Researcher: What surface does the binder cover on this target, a bacterial YbaK/aminoacyl-tRNA synthetase-associated domain-containing protein? The binder is a 63-residue minibinder.

Target sequence: MSFESVKAHFKQWNREDDVMEFETLTATVEQAADTIGVIPARIAKTLSFRGEGEKAILIVAAGDAKIDNKKFRHTFGFKARMLTPDEVLEQTGHVIGGVCPFGLKNEMDVYLDVSMKRFETLFPACGSPNSAIELTCDELFQYSFAKGWVDVCKGWEEAGFRETVVVNNDRL

Starting binder sequence: MLEEFARRLRRAAYQAKSPEELQREWLRIFREAEAAEARGEISLEELVAKVGFAFGPGPVDYD

The two are predicted to dock like this:
């Protein structure tokens, strides 16, 4: 079960007990936000794409962010192409609804989108459609073995700049 | 039929009693959607985007 591989992954840092398991499902951004009790933007969604050749890549982004084809092409040099549902399972070892950059079946490149830097912590999935962990951006970078930060999303800048939307970051 | 596939996938997320039941229902629906795409009736990428999966395939906005 991919949930168990994620817990084993977090044992490297003694964080396996911080993985949360919920009574309700966290399969969509809306459902995850409702189940966890946070705004959708703080859900760190993990999206999978065909990379160069047959190697997949993962992009982790804020829940309100949408992949922008132009930014993606500028960053990676090729057109974004979605993995099929079968390819997601085959490449990541995770079921749809639980895909995360942790405990991966196959080596692949993980990138983090700057849309998440609006928040002190975010909630990625942990290998099942009823799991998550709360991580800072630095922890997410460390634990996902990320290759770097990218700016490949749109739709998040407009929503994130009103005073009420940035409550957790409004300390300044 | 795009809208109907999307409604079925979202409904399963709220009606399933377990992760295992959810995965069984989603796989069944995806198999039907894949066949529909092969017949030129829908785009799987558009379907995935409409559902709003948090942890799975990565749809792209081509604008």
């Amino acid at each position: 079960m991919s949930f168990e591989s994620v817990k084993a992954h977090f044992k490297q840092w003694n964080r396996e007990d911080d993985v949360m398991e919920f009574e309700t499902l966290t399969a969509t951004v809306e459902q995850a936000a409702d189940t966890i009790g946070v705004i959708p933007a703080r859900i760190a969604k993990t999206l999978s794409f065909r990379g160069e050749g047959e190697k997949a890549i993962l992009i982790v982004a804020a829940g309100d962010a949408k992949i922008d084809n132009k930014k993606f092409r500028h960053t990676f040099g090729f057109k974004a192409r979605m993995l099929t549902p079968d390819e997601v399972l085959e490449q990541t070892g995770h079921v749809i609804g639980g895909v995360c950059p942790f405990g991966l079946k196959n080596e692949m490149d993980v990138y983090l989108d700057v849309s998440m830097k609006r928040f002190e912590t975010l909630f990625p999935a942990c290998g099942s459609p009823n799991s998550a962990i709360e991580l800072t951006c630095d922890e997410l970078f460390q634990y996902s073995f990320a290759k770097g930060w990218v700016d490949v999303c749109k739709g998040w800048e407009e929503a994130g700049f009103r005073e009420t939307v940035v409550v957790n970051n409004d300390r300044l | 039929m795009l809208e109907e596939f999307a409604r079925r996938l979202r409904r399963a997320a709220y009606q399933a009693k377990s992760p295992e039941e959810l995965q069984r229902e989603w796989l069944r629906i995806f198999r039907e959607a894949e066949a529909a795409e092969a017949r030129g009736e829908i785009s799987l990428e558009e379907l995935v985007a409409k559902v709003g999966f948090a942890f799975g395939p990565g749809p792209v906005d081509y604008d």

Modeller: It covers a strand and the loops and helices around it. The binder's tail, from Gly52 onward, runs along the target's Lys45 to Phe49 strand and its Gly97 to Val99 loop. The binder's second helix lies over target Leu25, Pro129, Ile96 and Pro85. Every structure and outcome here is computed, and nothing is measured.

Researcher: True or false: swapping the binder's tryptophan 26 to phenylalanine and leucine 27 to tyrosine would boost affinity.

Modeller: True, predicted affinity goes up, and this variant becomes the incumbent. On the second helix, Phe26 keeps the tryptophan's contacts with target Ala27 and Ile96 but loses Gly97. Leu27 has no steady partner, whereas Tyr27 reaches target Pro85. Aromatic rings pack well against proline, which may help, though either swap could be responsible.

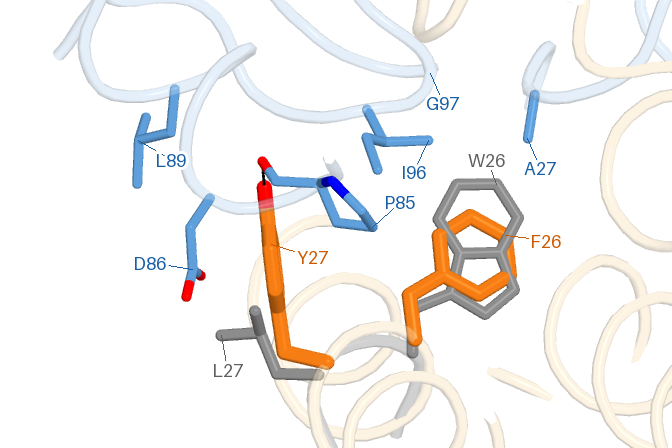
Tryptophan 26 to phenylalanine and leucine 27 to tyrosine near target Ala27, Pro85 and Ile96, with old side chains gray, new ones orange and target residues blue. Only one of the repeated predictions is pictured each time, with dashes for its possible hydrogen bonds; some don't hold up in repeat predictions, and the text doesn't count them.

Researcher: If we swap glycine 58 to isoleucine and aspartate 63 to leucine, would binding suffer?

Modeller: Yes, predicted binding suffers badly, and no reliable complex emerges. In the incumbent's tail, Gly58 makes a backbone hydrogen bond with target Ser48, and Asp63 bonds to target Lys154. A branched side chain may not fit so close to the strand, but the two swaps cannot be separated.

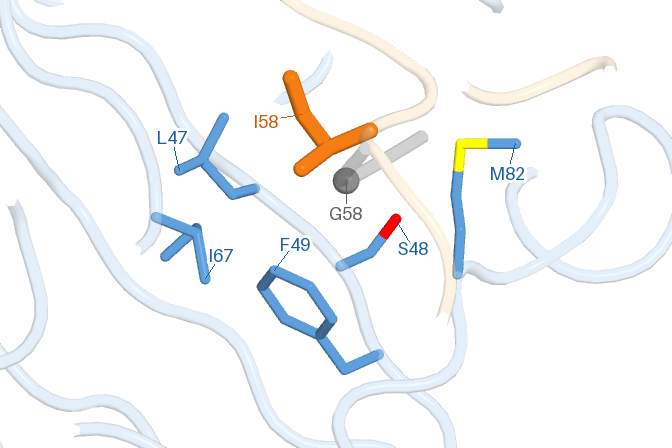
Glycine 58 to isoleucine beside target Leu47, Ser48 and Phe49.

Researcher: In which direction do glutamate 45 to serine and aspartate 61 to asparagine push binding?

Modeller: Upward in the prediction, so both carry forward. Ser45, on the third helix, touches target Met82 as the glutamate does. In the tail, Asn61 gives up the aspartate's salt bridge to target Lys154 and its contacts with Lys66 and Ile67, while the binder's Val60 shifts toward target Phe49 and Ala80. These contacts do not clearly explain the gain.

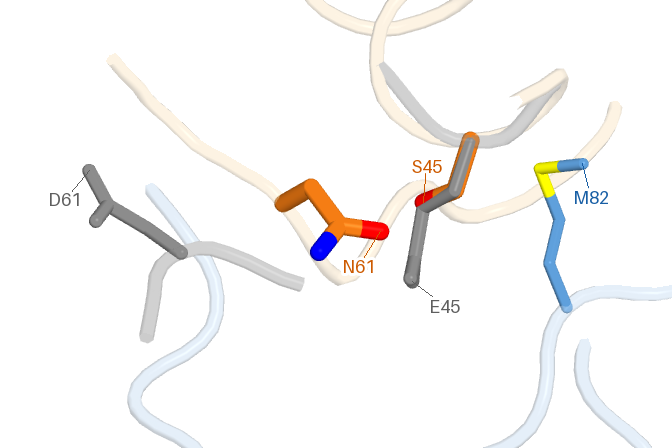
Glutamate 45 to serine and aspartate 61 to asparagine, with target Met82 and the old binder overlaid on the new pose.

Researcher: True or false: serine 45 to tryptophan with phenylalanine 55 to leucine would raise affinity.

Modeller: False; predicted affinity falls steeply, and the binder's placement becomes uncertain. The incumbent's Phe55 nestles among target Ile43, Lys45, Gly97 to Val99, Pro124 and Ala125. Leucine may underfill that pocket, or tryptophan may be too bulky where Ser45 meets target Met82.

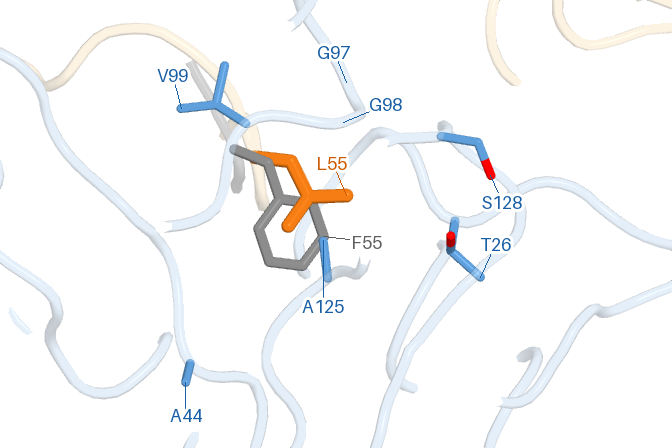
Phenylalanine 55 to leucine among target Gly97, Gly98, Val99 and Ala125.

Researcher: Would binding suffer from phenylalanine 30 to tyrosine?

Modeller: Yes, it is predicted to weaken. Either ring, on the second helix, lies against target Pro85 and Ile96. However, the binder's Phe53 moves from target Ile96 to Thr28, and its Phe55 loses target Pro124. The added hydroxyl may suit this nonpolar patch poorly and nudge the tail.

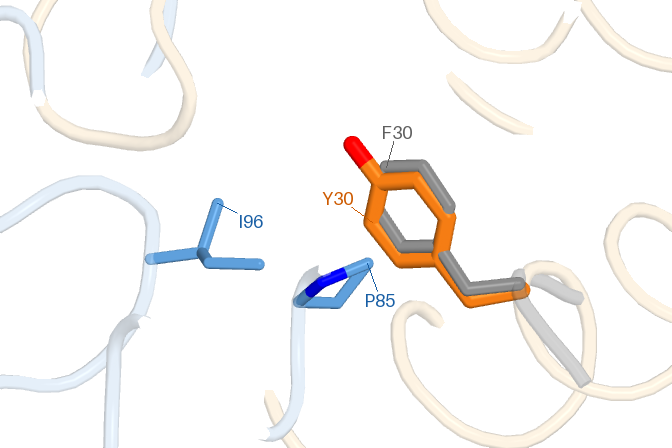
Phenylalanine 30 to tyrosine beside target Pro85 and Ile96.

Researcher: Which way do glutamate 34 to lysine and phenylalanine 53 to tyrosine move binding?

Modeller: Sharply downward in the model, with no trustworthy arrangement of the two proteins. Glu34, on the second helix, sits near the like charge of target Asp86, so lysine looks helpful on paper. Phe53, in the tail, rests on target Ile96, where a hydroxyl might be hard to accommodate. The cause remains unresolved.

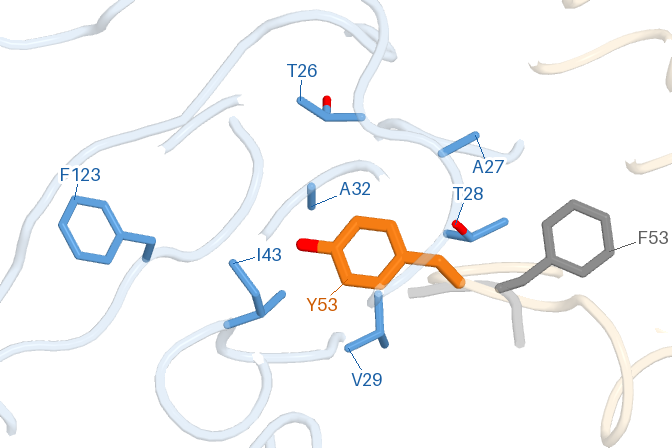
Phenylalanine 53 to tyrosine, overlaid on the earlier design's pose, near target Ala27, Thr28 and Val29.

Researcher: True or false: phenylalanine 55 to leucine alone would improve affinity.

Modeller: False; computed affinity drops a long way. Leu55 still touches target Gly97 to Val99 and Ala125, but loses Ile43, Lys45, Pro124 and the backbone hydrogen bonds to Gly97 and Val99. I infer that the broad, flat ring both fills the pocket and holds the backbone in place.

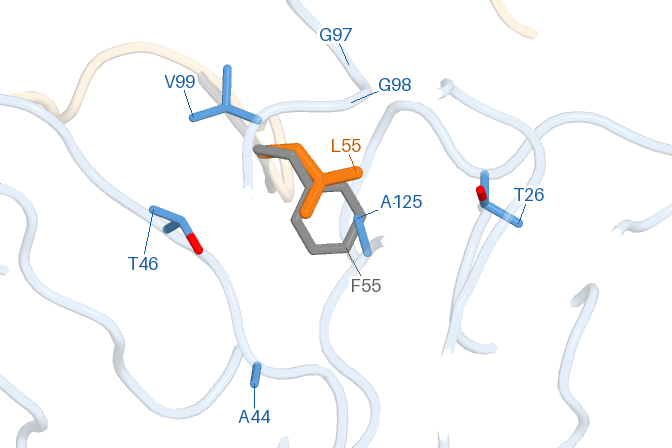
Phenylalanine 55 to leucine near target Thr46, Gly97, Val99 and Ala125.

Researcher: If we make serine 18 to phenylalanine and alanine 54 to tryptophan, does binding suffer?

Modeller: Yes, severely in the prediction, which finds no convincing complex. Ser18, just before the second helix, only grazes target Leu25. Ala54 is tightly held, with backbone bonds to target Ala27 and Thr46 and contacts with Thr28 and Val29. Crowding there is plausible, though not isolated.

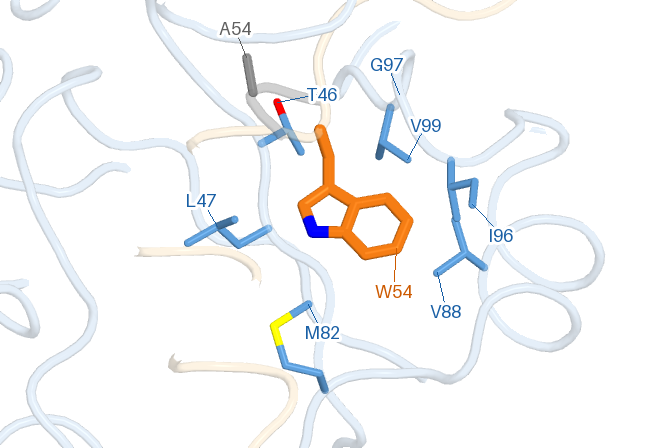
Alanine 54 to tryptophan with target Thr46, Ile96, Gly97 and Val99.

Researcher: Where do alanine 54 to threonine and aspartate 63 to serine push binding?

Modeller: Far downward, as modelled. Thr54 keeps the backbone bonds and adds hydrogen bonds to target Thr26 and Ala27, but the binder's Phe53 loses target Ile96 and its Phe55 loses target Ile43. Position 63 has no steady partner before or after. Threonine's branch may displace its neighbours at a cost the new bonds cannot repay.

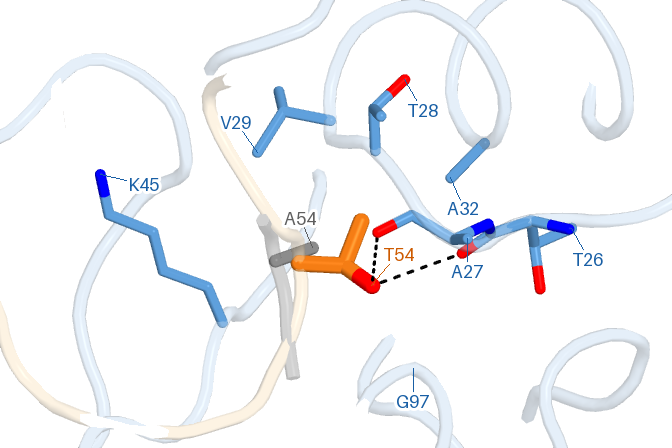
Alanine 54 to threonine beside target Thr26, Ala27, Thr28 and Val29.

Researcher: True or false: tyrosine 14 to phenylalanine with valine 60 to leucine would boost affinity.

Modeller: False; predicted affinity goes down. On the first helix, either ring touches target Gln31. In the tail, Leu60 keeps target Ala80 but loses Phe49 and the backbone bond to Asn69. Valine's compact shape may fit better, although the missing hydroxyl at 14 could also matter.

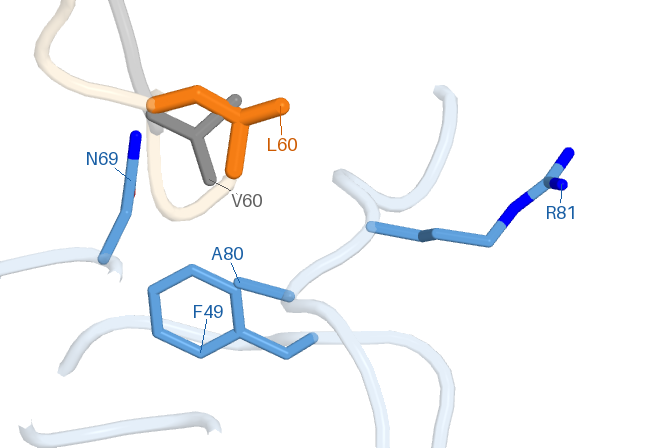
Valine 60 to leucine near target Phe49, Asn69 and Ala80.

Researcher: Would glycine 56 to glutamate hurt binding?

Modeller: Yes, predicted binding suffers greatly, and the binder has no dependable position. Gly56 hydrogen-bonds through its backbone to target Thr46 and Ser48. That close approach to the strand probably leaves no room for a long, charged side chain.

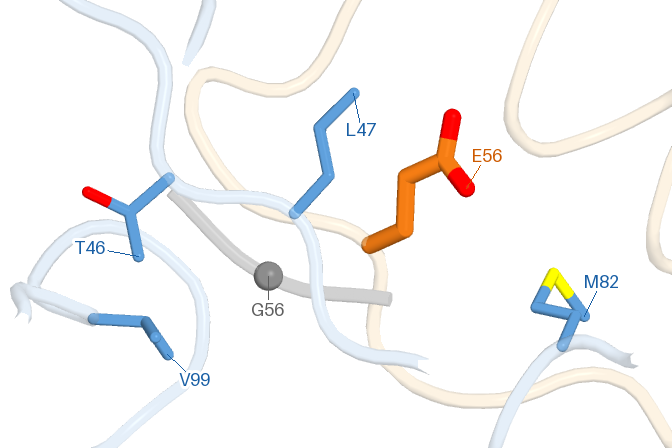
Glycine 56 to glutamate, overlaid on the earlier design's pose, near target Thr46, Leu47, Met82 and Val99.

Researcher: In which direction does leucine 22 to phenylalanine push binding?

Modeller: Upward in the prediction, giving a new incumbent. Near the start of the second helix, Phe22 keeps leucine's contacts with target Leu25 and Pro129 and adds Ala27. The binder's Phe26 shifts from target Ala27 to Pro85, and its Tyr14 gains a hydrogen bond to the backbone of target Gln31. The larger ring seems to cover this nonpolar patch more fully.

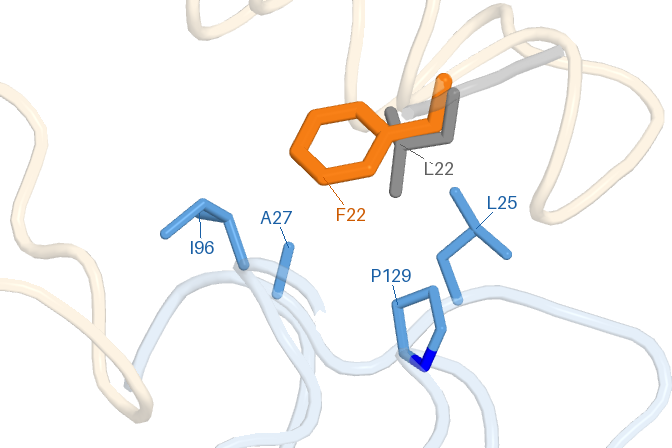
Leucine 22 to phenylalanine among target Leu25, Ala27, Ile96 and Pro129.

Researcher: True or false: alanine 54 to proline with valine 60 to aspartate would strengthen binding.

Modeller: False; predicted affinity is much lower. Pro54 touches more target residues but loses the backbone bond to target Ala27, consistent with proline having no amide hydrogen. Asp60 abandons valine's contacts with target Phe49, Ala80 and Arg81. Either loss could contribute.

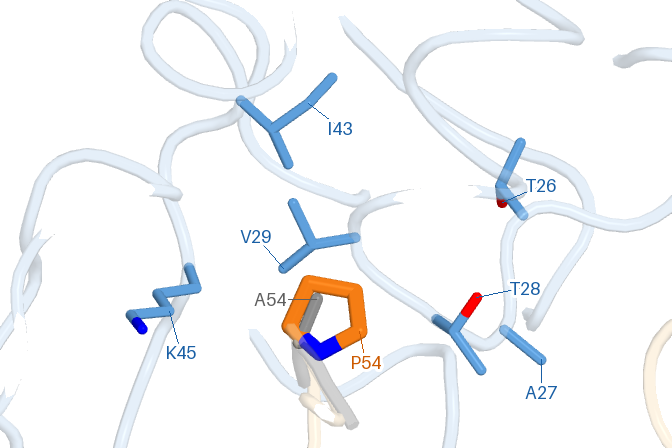
Alanine 54 to proline near target Ala27, Thr28, Val29 and Lys45.

Researcher: With Phe22 in place, would binding suffer from phenylalanine 55 to leucine?

Modeller: Yes, the predicted loss is again large. This time Leu55 keeps target Lys45 and the backbone bond to Gly97, and adds Thr46. It still loses Ile43, Pro124 and the bond to Val99, so being hydrophobic is apparently not enough for this pocket.

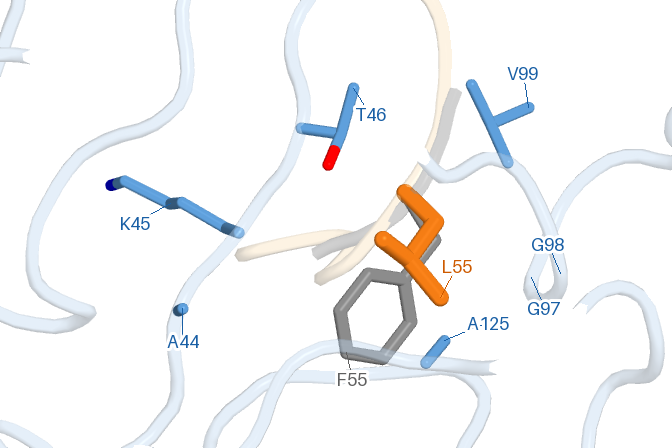
Phenylalanine 55 to leucine among target Lys45, Thr46, Gly97 and Val99.

Researcher: Which way does phenylalanine 26 to isoleucine push binding?

Modeller: Nowhere much; predicted binding stays about level, and the incumbent keeps Phe26. Ile26 retains target Ile96 and loses Pro85, while the binder's Tyr27 and Phe30 pick up contacts with target Ile96. Those neighbours may compensate for the smaller side chain.

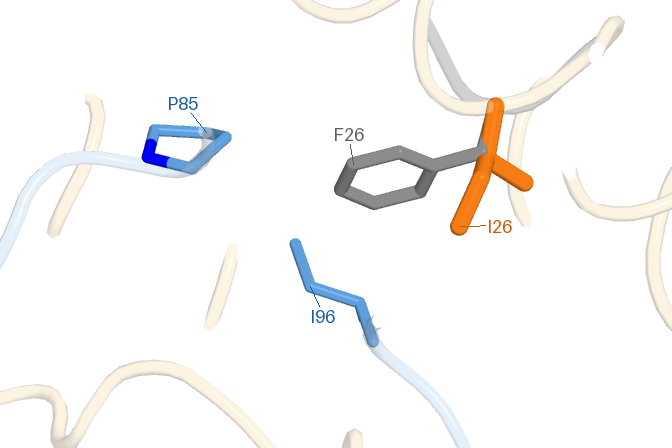
Phenylalanine 26 to isoleucine beside target Pro85 and Ile96.

Researcher: True or false: phenylalanine 30 to isoleucine with glycine 56 to histidine would raise affinity.

Modeller: False; modelled affinity plunges, and no credible complex forms. The swaps remove the ring lying on target Pro85 and add bulk where Gly56 meets target Thr46 and Ser48. The glutamate variant makes position 56 a likely cause, without clearing Ile30.

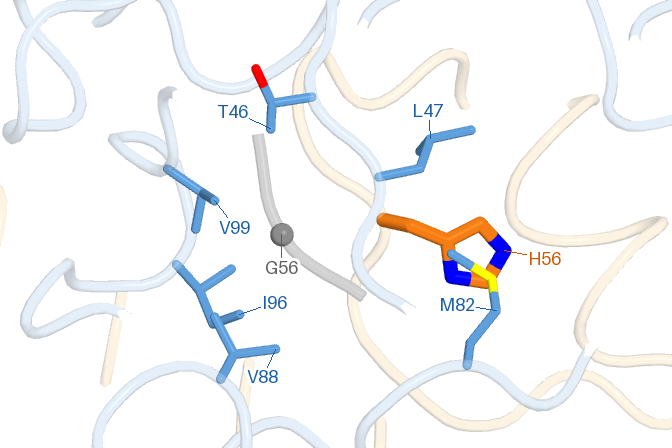
Glycine 56 to histidine near target Thr46, Leu47, Met82 and Val99.

Researcher: If we swap phenylalanine 22 to methionine and phenylalanine 30 to serine, would binding suffer?

Modeller: Yes, heavily, by prediction. Met22 keeps target Leu25, Ala27 and Pro129, but Ser30 hardly reaches target Pro85, and the binder's Phe26 loses that proline too. Reduced nonpolar cover there is a reasonable explanation, though methionine may share the cost.

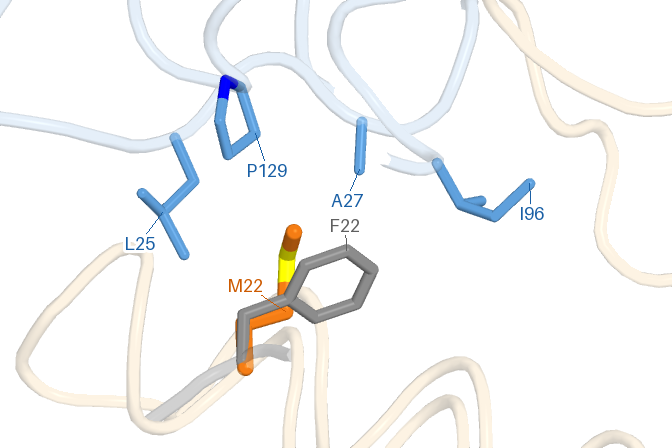
Phenylalanine 22 to methionine among target Leu25, Ala27 and Pro129.

Researcher: In which direction do phenylalanine 53 to valine and glycine 58 to serine push binding?

Modeller: Steeply downward in the prediction. Val53 only brushes target Ala27 and Thr28, which the ring covers. Ser58 touches target Leu47 and Phe49 and bonds to Ser48, but the binder's Gly56 loses its backbone pairing with target Thr46 and Ser48. Even a small side chain at 58 may pry the tail off the strand, though Val53 could also loosen it.

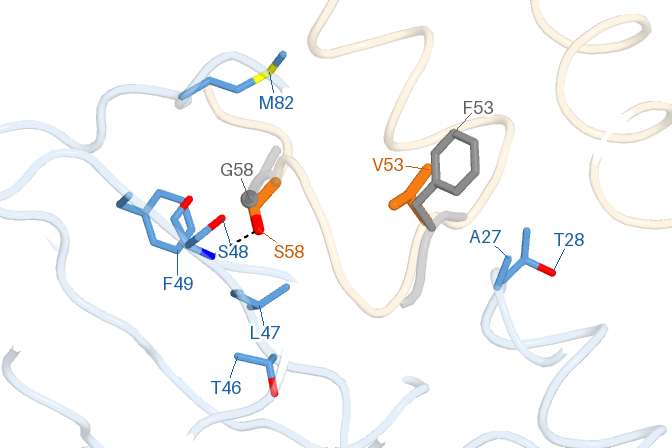
Phenylalanine 53 to valine and glycine 58 to serine, with target Ala27, Thr28, Thr46, Ser48 and Phe49.

Researcher: Which design comes out best overall?

Modeller: The one carrying Phe22, Phe26, Tyr27, Ser45 and Asn61. It is predicted to bind far better than the start, with a confidently modelled interface.

Final binder sequence: MLEEFARRLRRAAYQAKSPEEFQREFYRIFREAEAAEARGEISLSELVAKVGFAFGPGPVNYD

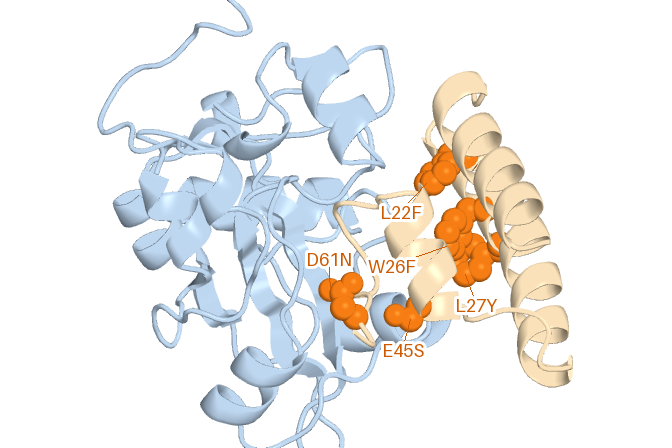
The whole final complex, with the target pale blue, the binder pale orange and side chains that differ from the start as orange spheres.

Researcher: What does this target want from a binder?

Modeller: The predictions favor a tail that lies close to the target's strand and bonds through its backbone. The clearest preferences are the binder's Phe55, in the pocket between target Ile43, Val99 and Pro124, and its Gly56, against target Thr46 and Ser48. They also favor keeping Phe53, a small Ala54, Gly58 and a compact, nonpolar Val60, though that evidence comes from paired swaps.

On the second helix, they favor nonpolar cover: Phe22 over target Leu25, Ala27 and Pro129, and Tyr27 and Phe30 on target Pro85. Position 26 accepts phenylalanine or isoleucine against target Ile96, and the salt bridge from position 61 appears dispensable. Avoid leucine at 55, tyrosine at 30 and added bulk at 54, 56 or 58, and be wary of new contacts that cost the tail its existing fit.